The surface covered by the binder in this design lies on a DUF4440 domain-containing protein from Gammaproteobacteria. It takes in a helical stretch of the target together with neighbouring strands and loops, and presents a mixture of aromatic, polar and charged side chains.

The target sequence is MNKLMCTLLVLMILPGCKKSEDLETSVNNRWQAVVENDLEKAYEYFSPGYKKIENLLSYRNRIATAKINMNWTSGKYKSAQCETDSDTDTVSTCKVQVQVAYTYTFPRRSMGTVGTESVVVEDWIQVKGKWYLVPKER

The starting binder, a helical minibinder of 93 residues, is QQEEEEEFEEEAMEVAMEIMQIIWELVEEIEEEMEDEEDEEEEEREEMAEMLMAELEAFPEAMMQWAEGNITVSEFVSEAERLRKRLRRMRRQ

Folding the sequences together gives this model.
Amino acid sequence: MNKLMCTLLVLMILPGCKKSEDLETSVNNRWQAVVENDLEKAYEYFSPGYKKIENLLSYRNRIATAKINMNWTSGKYKSAQCETDSDTDTVSTCKVQVQVAYTYTFPRRSMGTVGTESVVVEDWIQVKGKWYLVPKER
Amino acid sequence: QQEEEEEFEEEAMEVAMEIMQIIWELVEEIEEEMEDEEDEEEEEREEMAEMLMAELEAFPEAMMQWAEGNITVSEFVSEAERLRKRLRRMRRQ
């Protein structure tokens, strides 16, 4: 194979291999991972900057602590308010409202498990076509 | 650094254990009071249980917010301690 053919193949491969999720799909997929306890997948949605603050083990422990008496049963994108930098098209910031359902278990023998719902606000950013969750605090 | 990660991990575990201890103690106290039918007012105990349930729902909400990363571990512990104080005060009434 000659150099010209190899050069053309590389160029065609690079621009054509994007598999970006949109915001709603990213939010729903992360919450599905949380509900399924696939915490490695859920963790991969954190921004690269946040991953320097909290590693996977720390994230697993934080979630395990919460699950002592609660379990998420669903998380579903509701709405978002987004700001796009008018100077560039490479970064967008959105505040996303997620309807989260979860159960919690009282130690009381007669009360059992109670279900409830809450709205969680998440900050998401788009970097190079990918959406990332940026937690507000560690 | 690994040292920072280990401190974070230990604090989260300590918070979980403290909060579970508090929840267990409060629920046990209320269950014992609700099982005592010799008390003067069964209706008053039921009203107390409803108020306790409303307060205890705030705790899972705080835990949710901490798990989501919206509040720090120190804020979460502070909320848990505030809840504990409120519930203990409610029992004295």
């Amino acid at each position: 194979m000659n150099k010209l053919m190899c050069t053309l193949l590389v160029l065609m491969i690079l621009p054509g291999c994007k598999k970006s999720e949109d915001l709603e799909t990213s939010v729903n997929n992360r919450w599905q991972a949380v509900v399924e306890n696939d915490l490695e997948k859920a963790y991969e949605y954190f921004s690269p900057g946040y991953k320097k603050i909290e590693n996977l083990l720390s994230y697993r422990n934080r979630i395990a602590t919460a699950k002592i008496n609660m379990n998420w049963t669903s998380g579903k994108y509701k709405s978002a308010q987004c700001e796009t930098d008018s100077d560039t098209d490479t970064v967008s910031t959105c505040k996303v409202q997620v309807q989260v359902a979860y159960t919690y278990t009282f130690p009381r023998r007669s009360m059992g498990t109670v279900g409830t719902e809450s709205v969680v606000v998440e900050d998401w950013i788009q970097v190079k076509g990918k959406w990332y969750l940026v937690p507000k605090e560690r | 650094q690994q040292e920072e990660e280990e401190e974070f991990e230990e604090e989260a575990m300590e918070v979980a254990m403290e909060i579970m201890q508090i929840i267990w103690e409060l629920v046990e106290e209320i269950e014992e009071e609700m099982e005592d039918e010799e008390d003067e007012e069964e209706e008053e105990r039921e009203e107390m249980a409803e108020m306790l349930m409303a307060e205890l729902e705030a705790f899972p909400e705080a835990m949710m917010q901490w798990a989501e990363g919206n509040i720090t571990v120190s804020e979460f512990v502070s909320e848990a301690e505030r809840l504990r104080k409120r519930l203990r005060r409610m029992r004295r009434q």

All structures and binding outcomes here are computed, and none comes from an experiment. Each variant is built on the best design so far, called the current lead, and compared with it.

The starting design cannot be placed on the target with confidence, so its residues have no assignable partners. The first variant, E4->R/E5->L/E57->Q/M64->E, alters two positions in each of the binder's first two helices. Predicted recognition of the target is poorer than in the current lead. The placement stays uncertain, leaving no contacts to explain the decline.

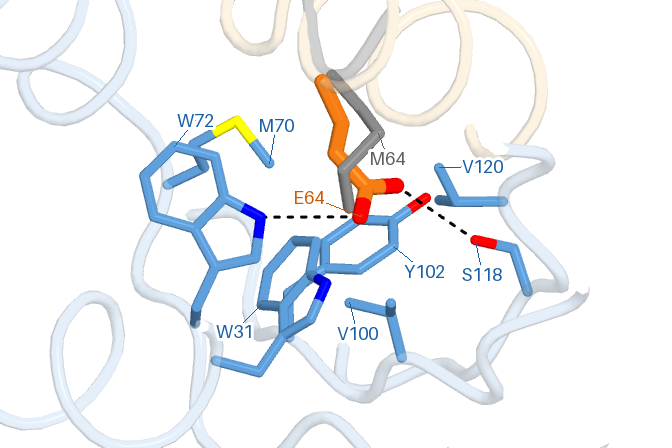
Binder substitution M64->E near target M70, W72 and Y102, with the old side chain in gray, the new one in orange and target residues in blue. Here and below, any dashes link polar atoms that lie close in one sampled model; some don't hold up in repeat predictions, and the text doesn't count them.

F8->L/M53->V/M64->H/W66->L replaces four bulky hydrophobic residues, none with a known partner. With these substitutions, the binder is expected to bind less tightly. No reliable pose emerges, and the four effects cannot be separated.

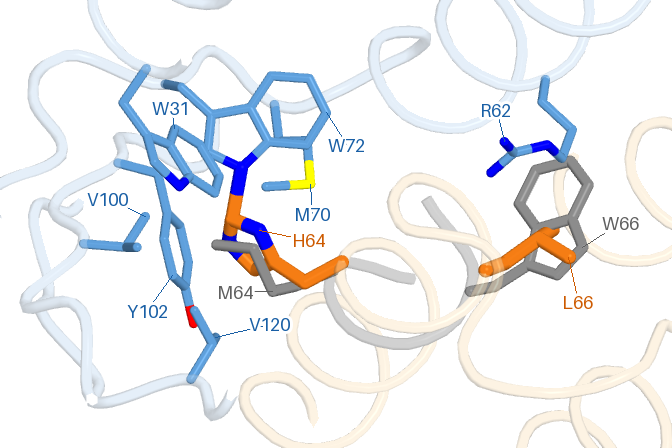
Binder substitutions M64->H and W66->L, with target R62, M70, W72 and Y102.

V27->A/M34->Y/A67->E shrinks one side chain in helix 1, makes another aromatic and adds a charge to helix 2. Compared with the current lead, it is predicted to reduce affinity. The binder still has no settled position from which to infer a cause.

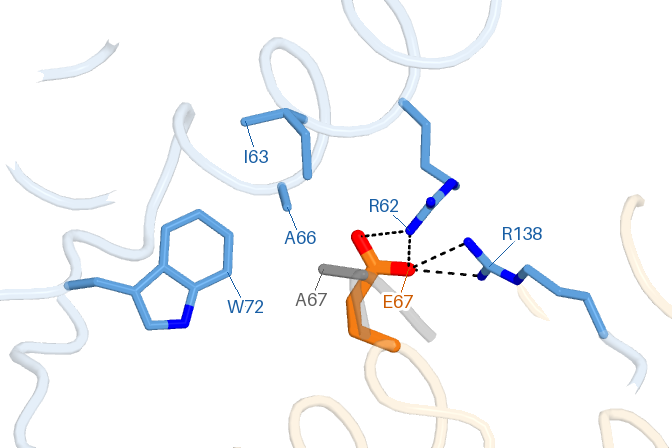
Binder substitution A67->E, with target R62, I63, A66 and W72.

E31->N exchanges a helix 1 carboxylate, also without an assigned partner, for a shorter, neutral amide. Our model suggests that it has little effect on recognition. The pose remains undefined, and E31 is retained.

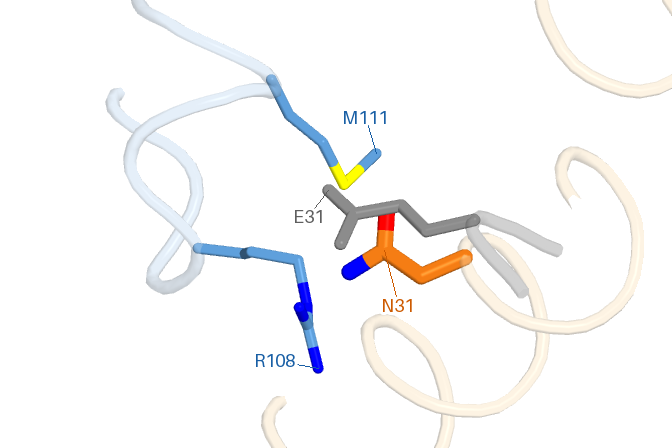
Binder substitution E31->N, with target R108 and M111 and the old binder laid onto the new pose.

E9->V/A67->F/E68->L puts hydrophobic side chains at three positions whose contacts are unknown. In the prediction, this renders the binder less potent. The added nonpolar surface does not yield a dependable pose.

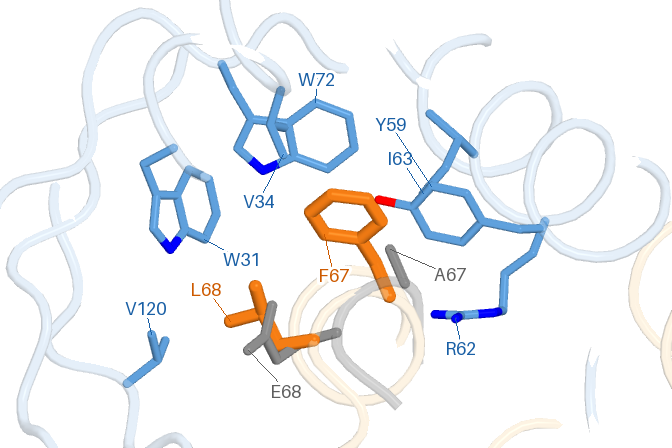
Binder substitutions A67->F and E68->L, with target R62, I63, W72 and V120.

I71->K places a positive charge in the loop after helix 2, where the isoleucine has no established contact. The computed outcome for binding is essentially no change. The placement is still unresolved, and the starting design remains the current lead.

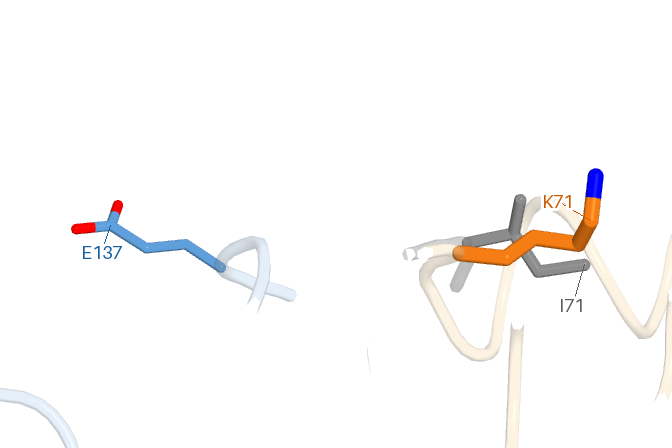
Binder substitution I71->K, with target E137.

L56->W/P60->I/W66->L changes three helix 2 residues, again without known partners. In this variant, predicted recognition is greatly improved, and it becomes the current lead. A defined interface appears. Binder W56 lies against target N69, Y104, F106 and P107 and hydrogen bonds to the backbone of target T105. Binder I60 meets target N69, M70, Y102 and Y104, while binder L66 touches target R138 and makes a backbone hydrogen bond to it.

Tryptophan and isoleucine plausibly suit this aromatic patch by covering its nonpolar faces, and removing a proline may also steady the helix. None of the three substitutions is tested alone, so the credit belongs to the set.

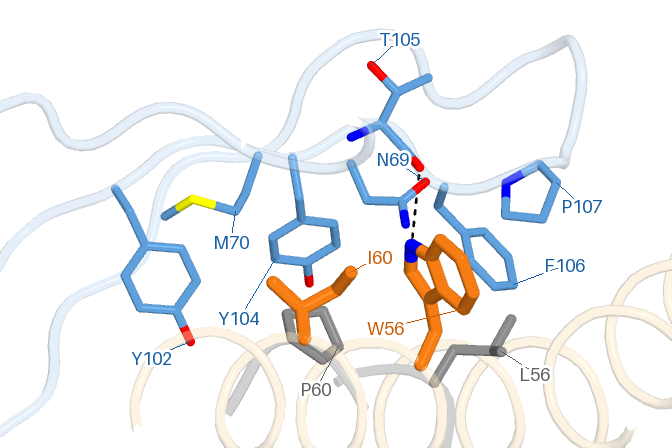
Binder substitutions L56->W and P60->I, with target N69, M70, Y102, Y104, T105, F106 and P107.

E9->V/W56->F/T72->S alters that tryptophan, along with a glutamate paired with target R138 and a threonine resting on target K136. The binder is expected to bind much less tightly, and the variant is discarded. The pose shifts, bringing binder V9 to target N61 and binder S72 to target E137. Binder F56 keeps the aromatic partners but loses target N69 and the bond to target T105, having no ring NH to donate. That may contribute, although the salt bridge from position 9 disappears as well.

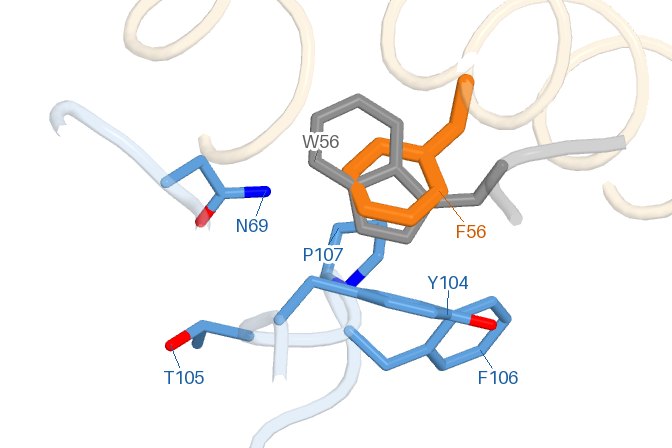
Binder substitution W56->F, with target N69, Y104, T105, F106 and P107.

M63->Q replaces a helix 2 methionine that only grazes target T65 and A66. It is predicted to enhance affinity, and the variant becomes the current lead. The glutamine sits against target A66 and hydrogen bonds to target N69 and to the backbone of target T65 and A66. An amide of similar length to methionine probably makes better use of these polar groups. Elsewhere, binder E9 gains hydrogen bonds to target S58 and N61, while binder W56 and E57 lose theirs to target T105 and Y104.

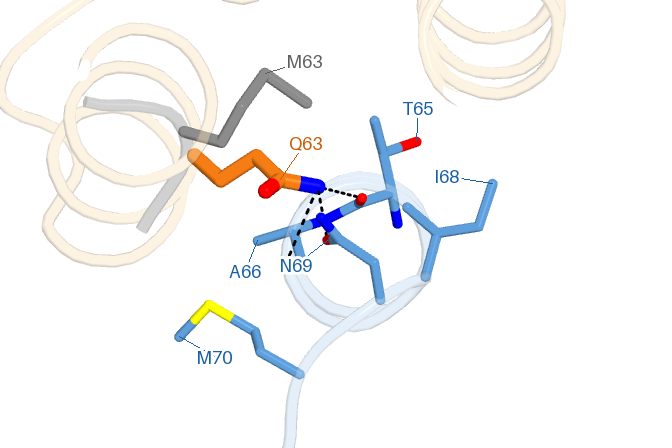
Binder substitution M63->Q, with target T65, A66, I68, N69 and M70.

M13->Q/E18->Q/E28->K changes a methionine lying on target A64 and T65 and two glutamates with no persistent contact. Our model suggests that this strongly hinders recognition, so the current lead stands. Binder Q13 meets target I68 instead, Q18 stays free, and binder K28 brushes target R108. Lost nonpolar packing and a lysine near an arginine are both plausible causes.

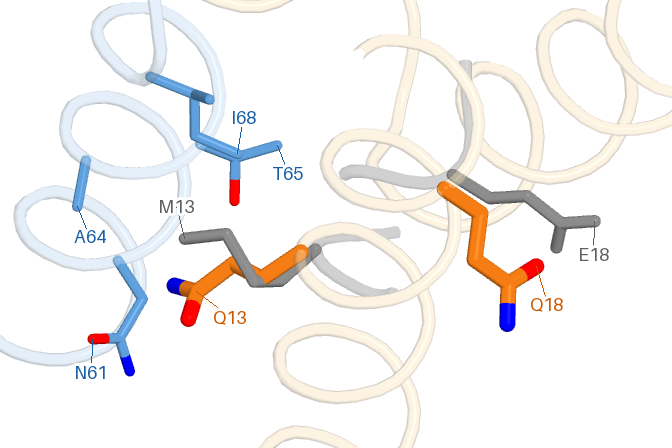
Binder substitutions M13->Q and E18->Q, with target N61, A64, T65 and I68.

A67->V enlarges an alanine that touches target W72 and forms a backbone hydrogen bond to target R62. The modelled binder is far less potent, and the alanine stays. Valine keeps both interactions and adds one with target I63, so lost contacts at this position do not explain the result. A branched side chain may crowd the site, and valine also favors a helix less than alanine does.

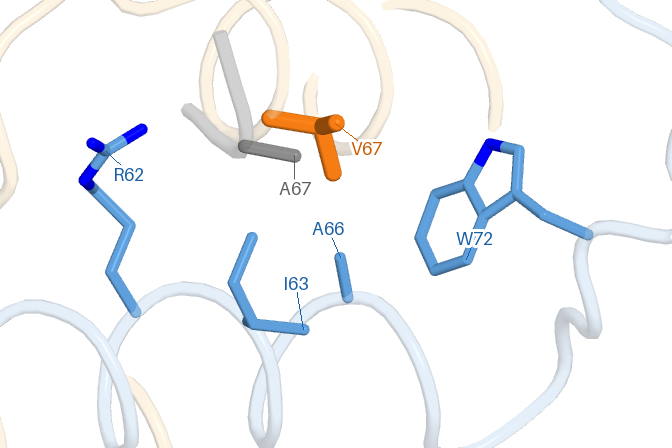
Binder substitution A67->V, with target R62, I63, A66 and W72.

I23->L swaps a helix 1 residue that rests on target P107 for its isomer. The predicted outcome is a decline in binding, and the substitution is dropped. Leucine makes only glancing contact with the proline, suggesting that shape matters here even when size is unchanged.

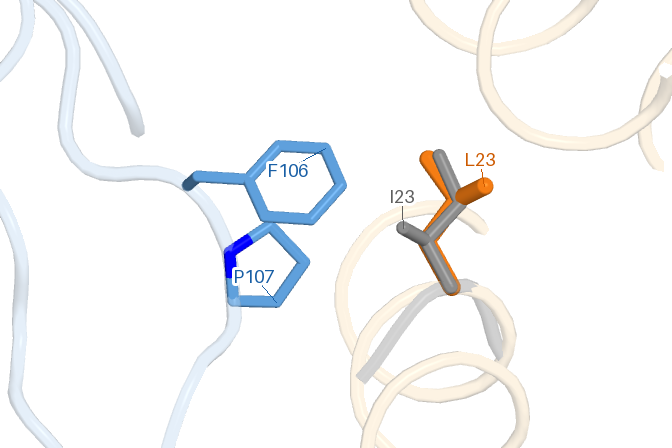
Binder substitution I23->L, with target F106 and P107.

In Q1->S/E5->F/V27->I/A67->G, the first two residues replaced have no lasting contact. The valine lies on target F106 and P107, and the alanine adjoins target R62 and W72. Predicted recognition is improved, and this variant becomes the current lead. Binder F5 spreads over target I53, E54 and S58, binder S1 grazes target I53, and the unchanged binder Q2 gains hydrogen bonds to the backbone of target I53 and N55. Binder I27 meets target P107 and R108, while binder G67 gives up target W72 but keeps its backbone bond.

The phenyl ring may anchor the start of helix 1, and glycine would fit the idea of limited room at position 67. Neither effect is isolated.

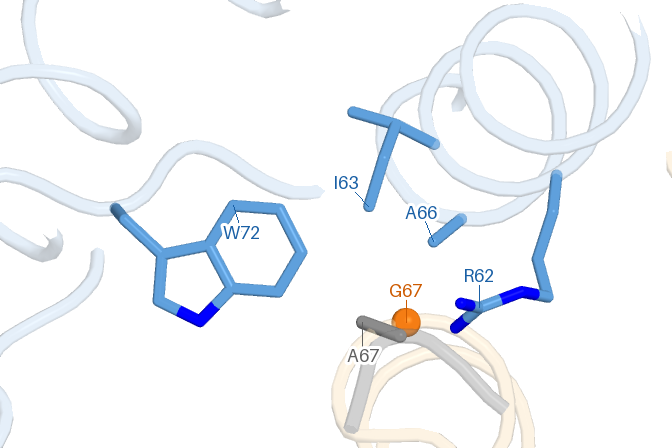
Binder substitution A67->G, with target R62, I63, A66 and W72.

E9->V/R45->L/T72->S replaces a glutamate hydrogen bonded to target S58 and N61, an arginine with no regular partner, and a threonine now on target R138. The binder is expected to bind much less tightly, and the current lead is kept. Binder V9 touches target N61 and R62, but its side chain cannot hydrogen bond. L45 stays free, binder S72 only skims target E137 and R138, and binder Q2 loses bonds to target I53, N55 and S58. E9->V and T72->S also accompanied W56->F, a further reason not to blame that earlier decline on phenylalanine alone.

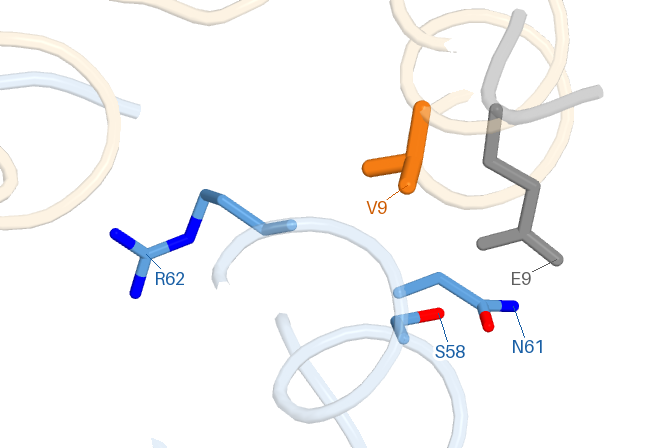
Binder substitution E9->V, with target S58, N61 and R62.

S1->Y puts a large ring on the terminal residue, which lightly touches target I53. Compared with the current lead, it is predicted to reduce affinity, and the serine stays. The tyrosine finds no stable partner, and binder Q2 loses its backbone bond to target I53. The extra bulk may unsettle the neighbouring residue.

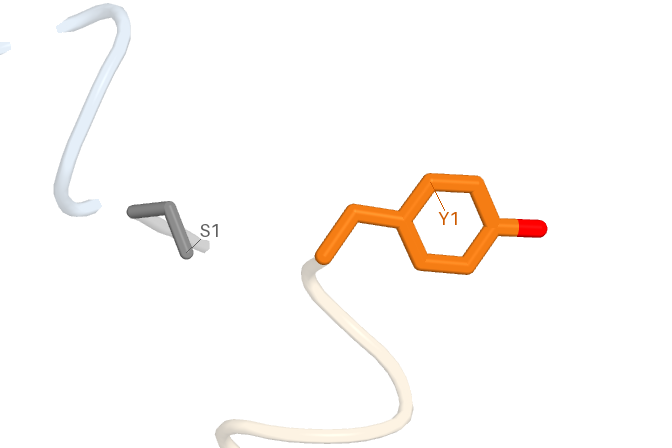
Binder substitution S1->Y, with the old binder laid onto the new pose and no target residue close enough to be drawn.

Q2->E/F5->E/W24->D makes three binder residues acidic. The glutamine and phenylalanine engage the target between I53 and S58, and the tryptophan covers target T105, F106 and P107. Our model suggests that the change hinders recognition, and it is not kept. Binder E2 detaches, and binder E5 only brushes target I53 and S58. Binder D24 touches target P107 and forms a salt bridge with target R108, but the bridges from binder E46 to target R108 and binder E35 to target R109 vanish. The new ion pair apparently cannot repay the combined losses.

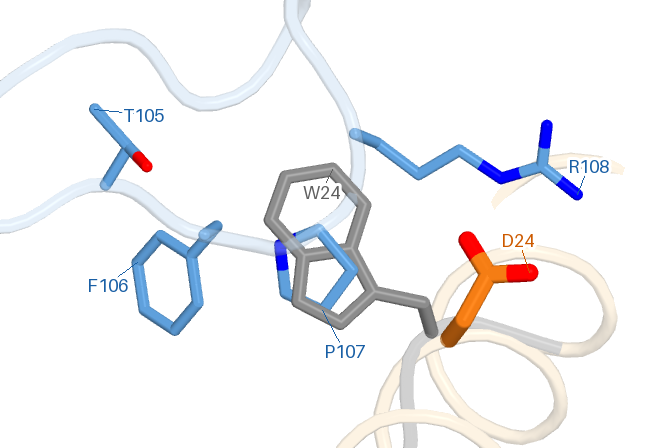
Binder substitution W24->D, with target T105, F106, P107 and R108.

A16->H enlarges a helix 1 alanine in marginal contact with target T65, I68 and N69. The modelled binder is far less potent than the current lead. Histidine sits against target I68, while binder Q2 loses its hold on target I53 and N55. The ring may act as a wedge that displaces the start of the helix.

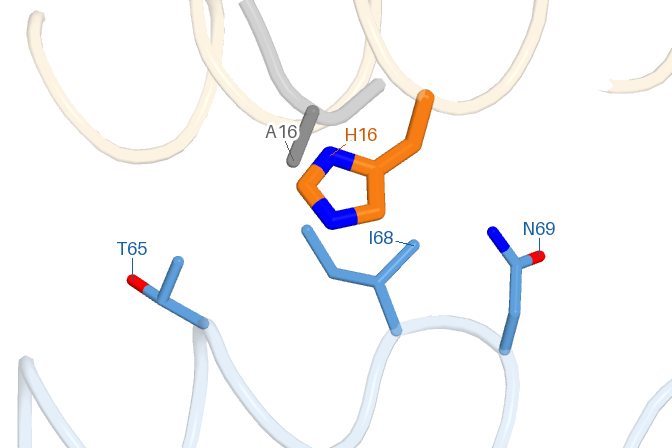
Binder substitution A16->H, with target T65, I68 and N69.

The best design overall therefore carries Q1->S/E5->F/V27->I/L56->W/P60->I/M63->Q/W66->L/A67->G. It is predicted to bind far better than the start, with a confidently modelled interface.

Its sequence is SQEEFEEFEEEAMEVAMEIMQIIWELIEEIEEEMEDEEDEEEEEREEMAEMLMAEWEAFIEAQMQLGEGNITVSEFVSEAERLRKRLRRMRRQ

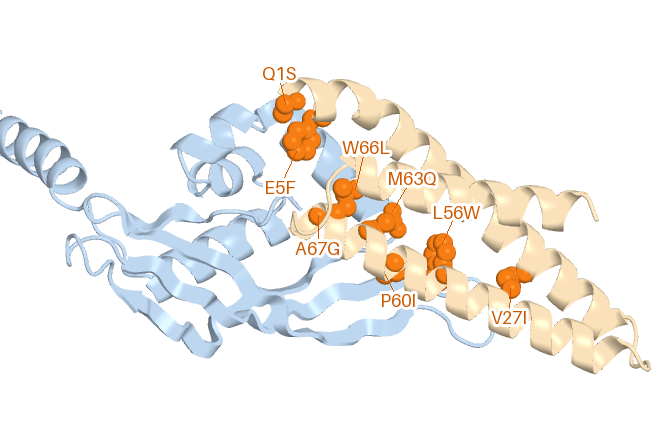
The whole final complex, with the target in pale blue, the binder in pale orange and the side chains that differ from the start as orange spheres.

For this target, the predictions favor a hydrophobic centre. Binder W24, I27, M53 and W56 gather around target F106 and P107, with W56 again bonded to the backbone of target T105, while binder I60 and M64 cover target Y104 and Y102. Along the target's helical stretch, they favor nonpolar side chains such as binder F5 and M13 interspersed with hydrogen bonding ones: binder Q2 at target N55, binder E9 at target S58 and N61, and binder Q63 at target T65 and N69. Acidic binder E31, E35 and E46 complement target R108 and R109. Of these residues, only Q63 is supported by a gain from a single substitution, and the rest are inferred from grouped changes or modelled contacts.

The predictions also favor small residues at binder positions 1, 16 and 67, and isoleucine over leucine at 23. They argue against adding bulk at those small sites, and against combinations that strip hydrogen bonding groups from helix 1 or trade its aromatic packing for charge.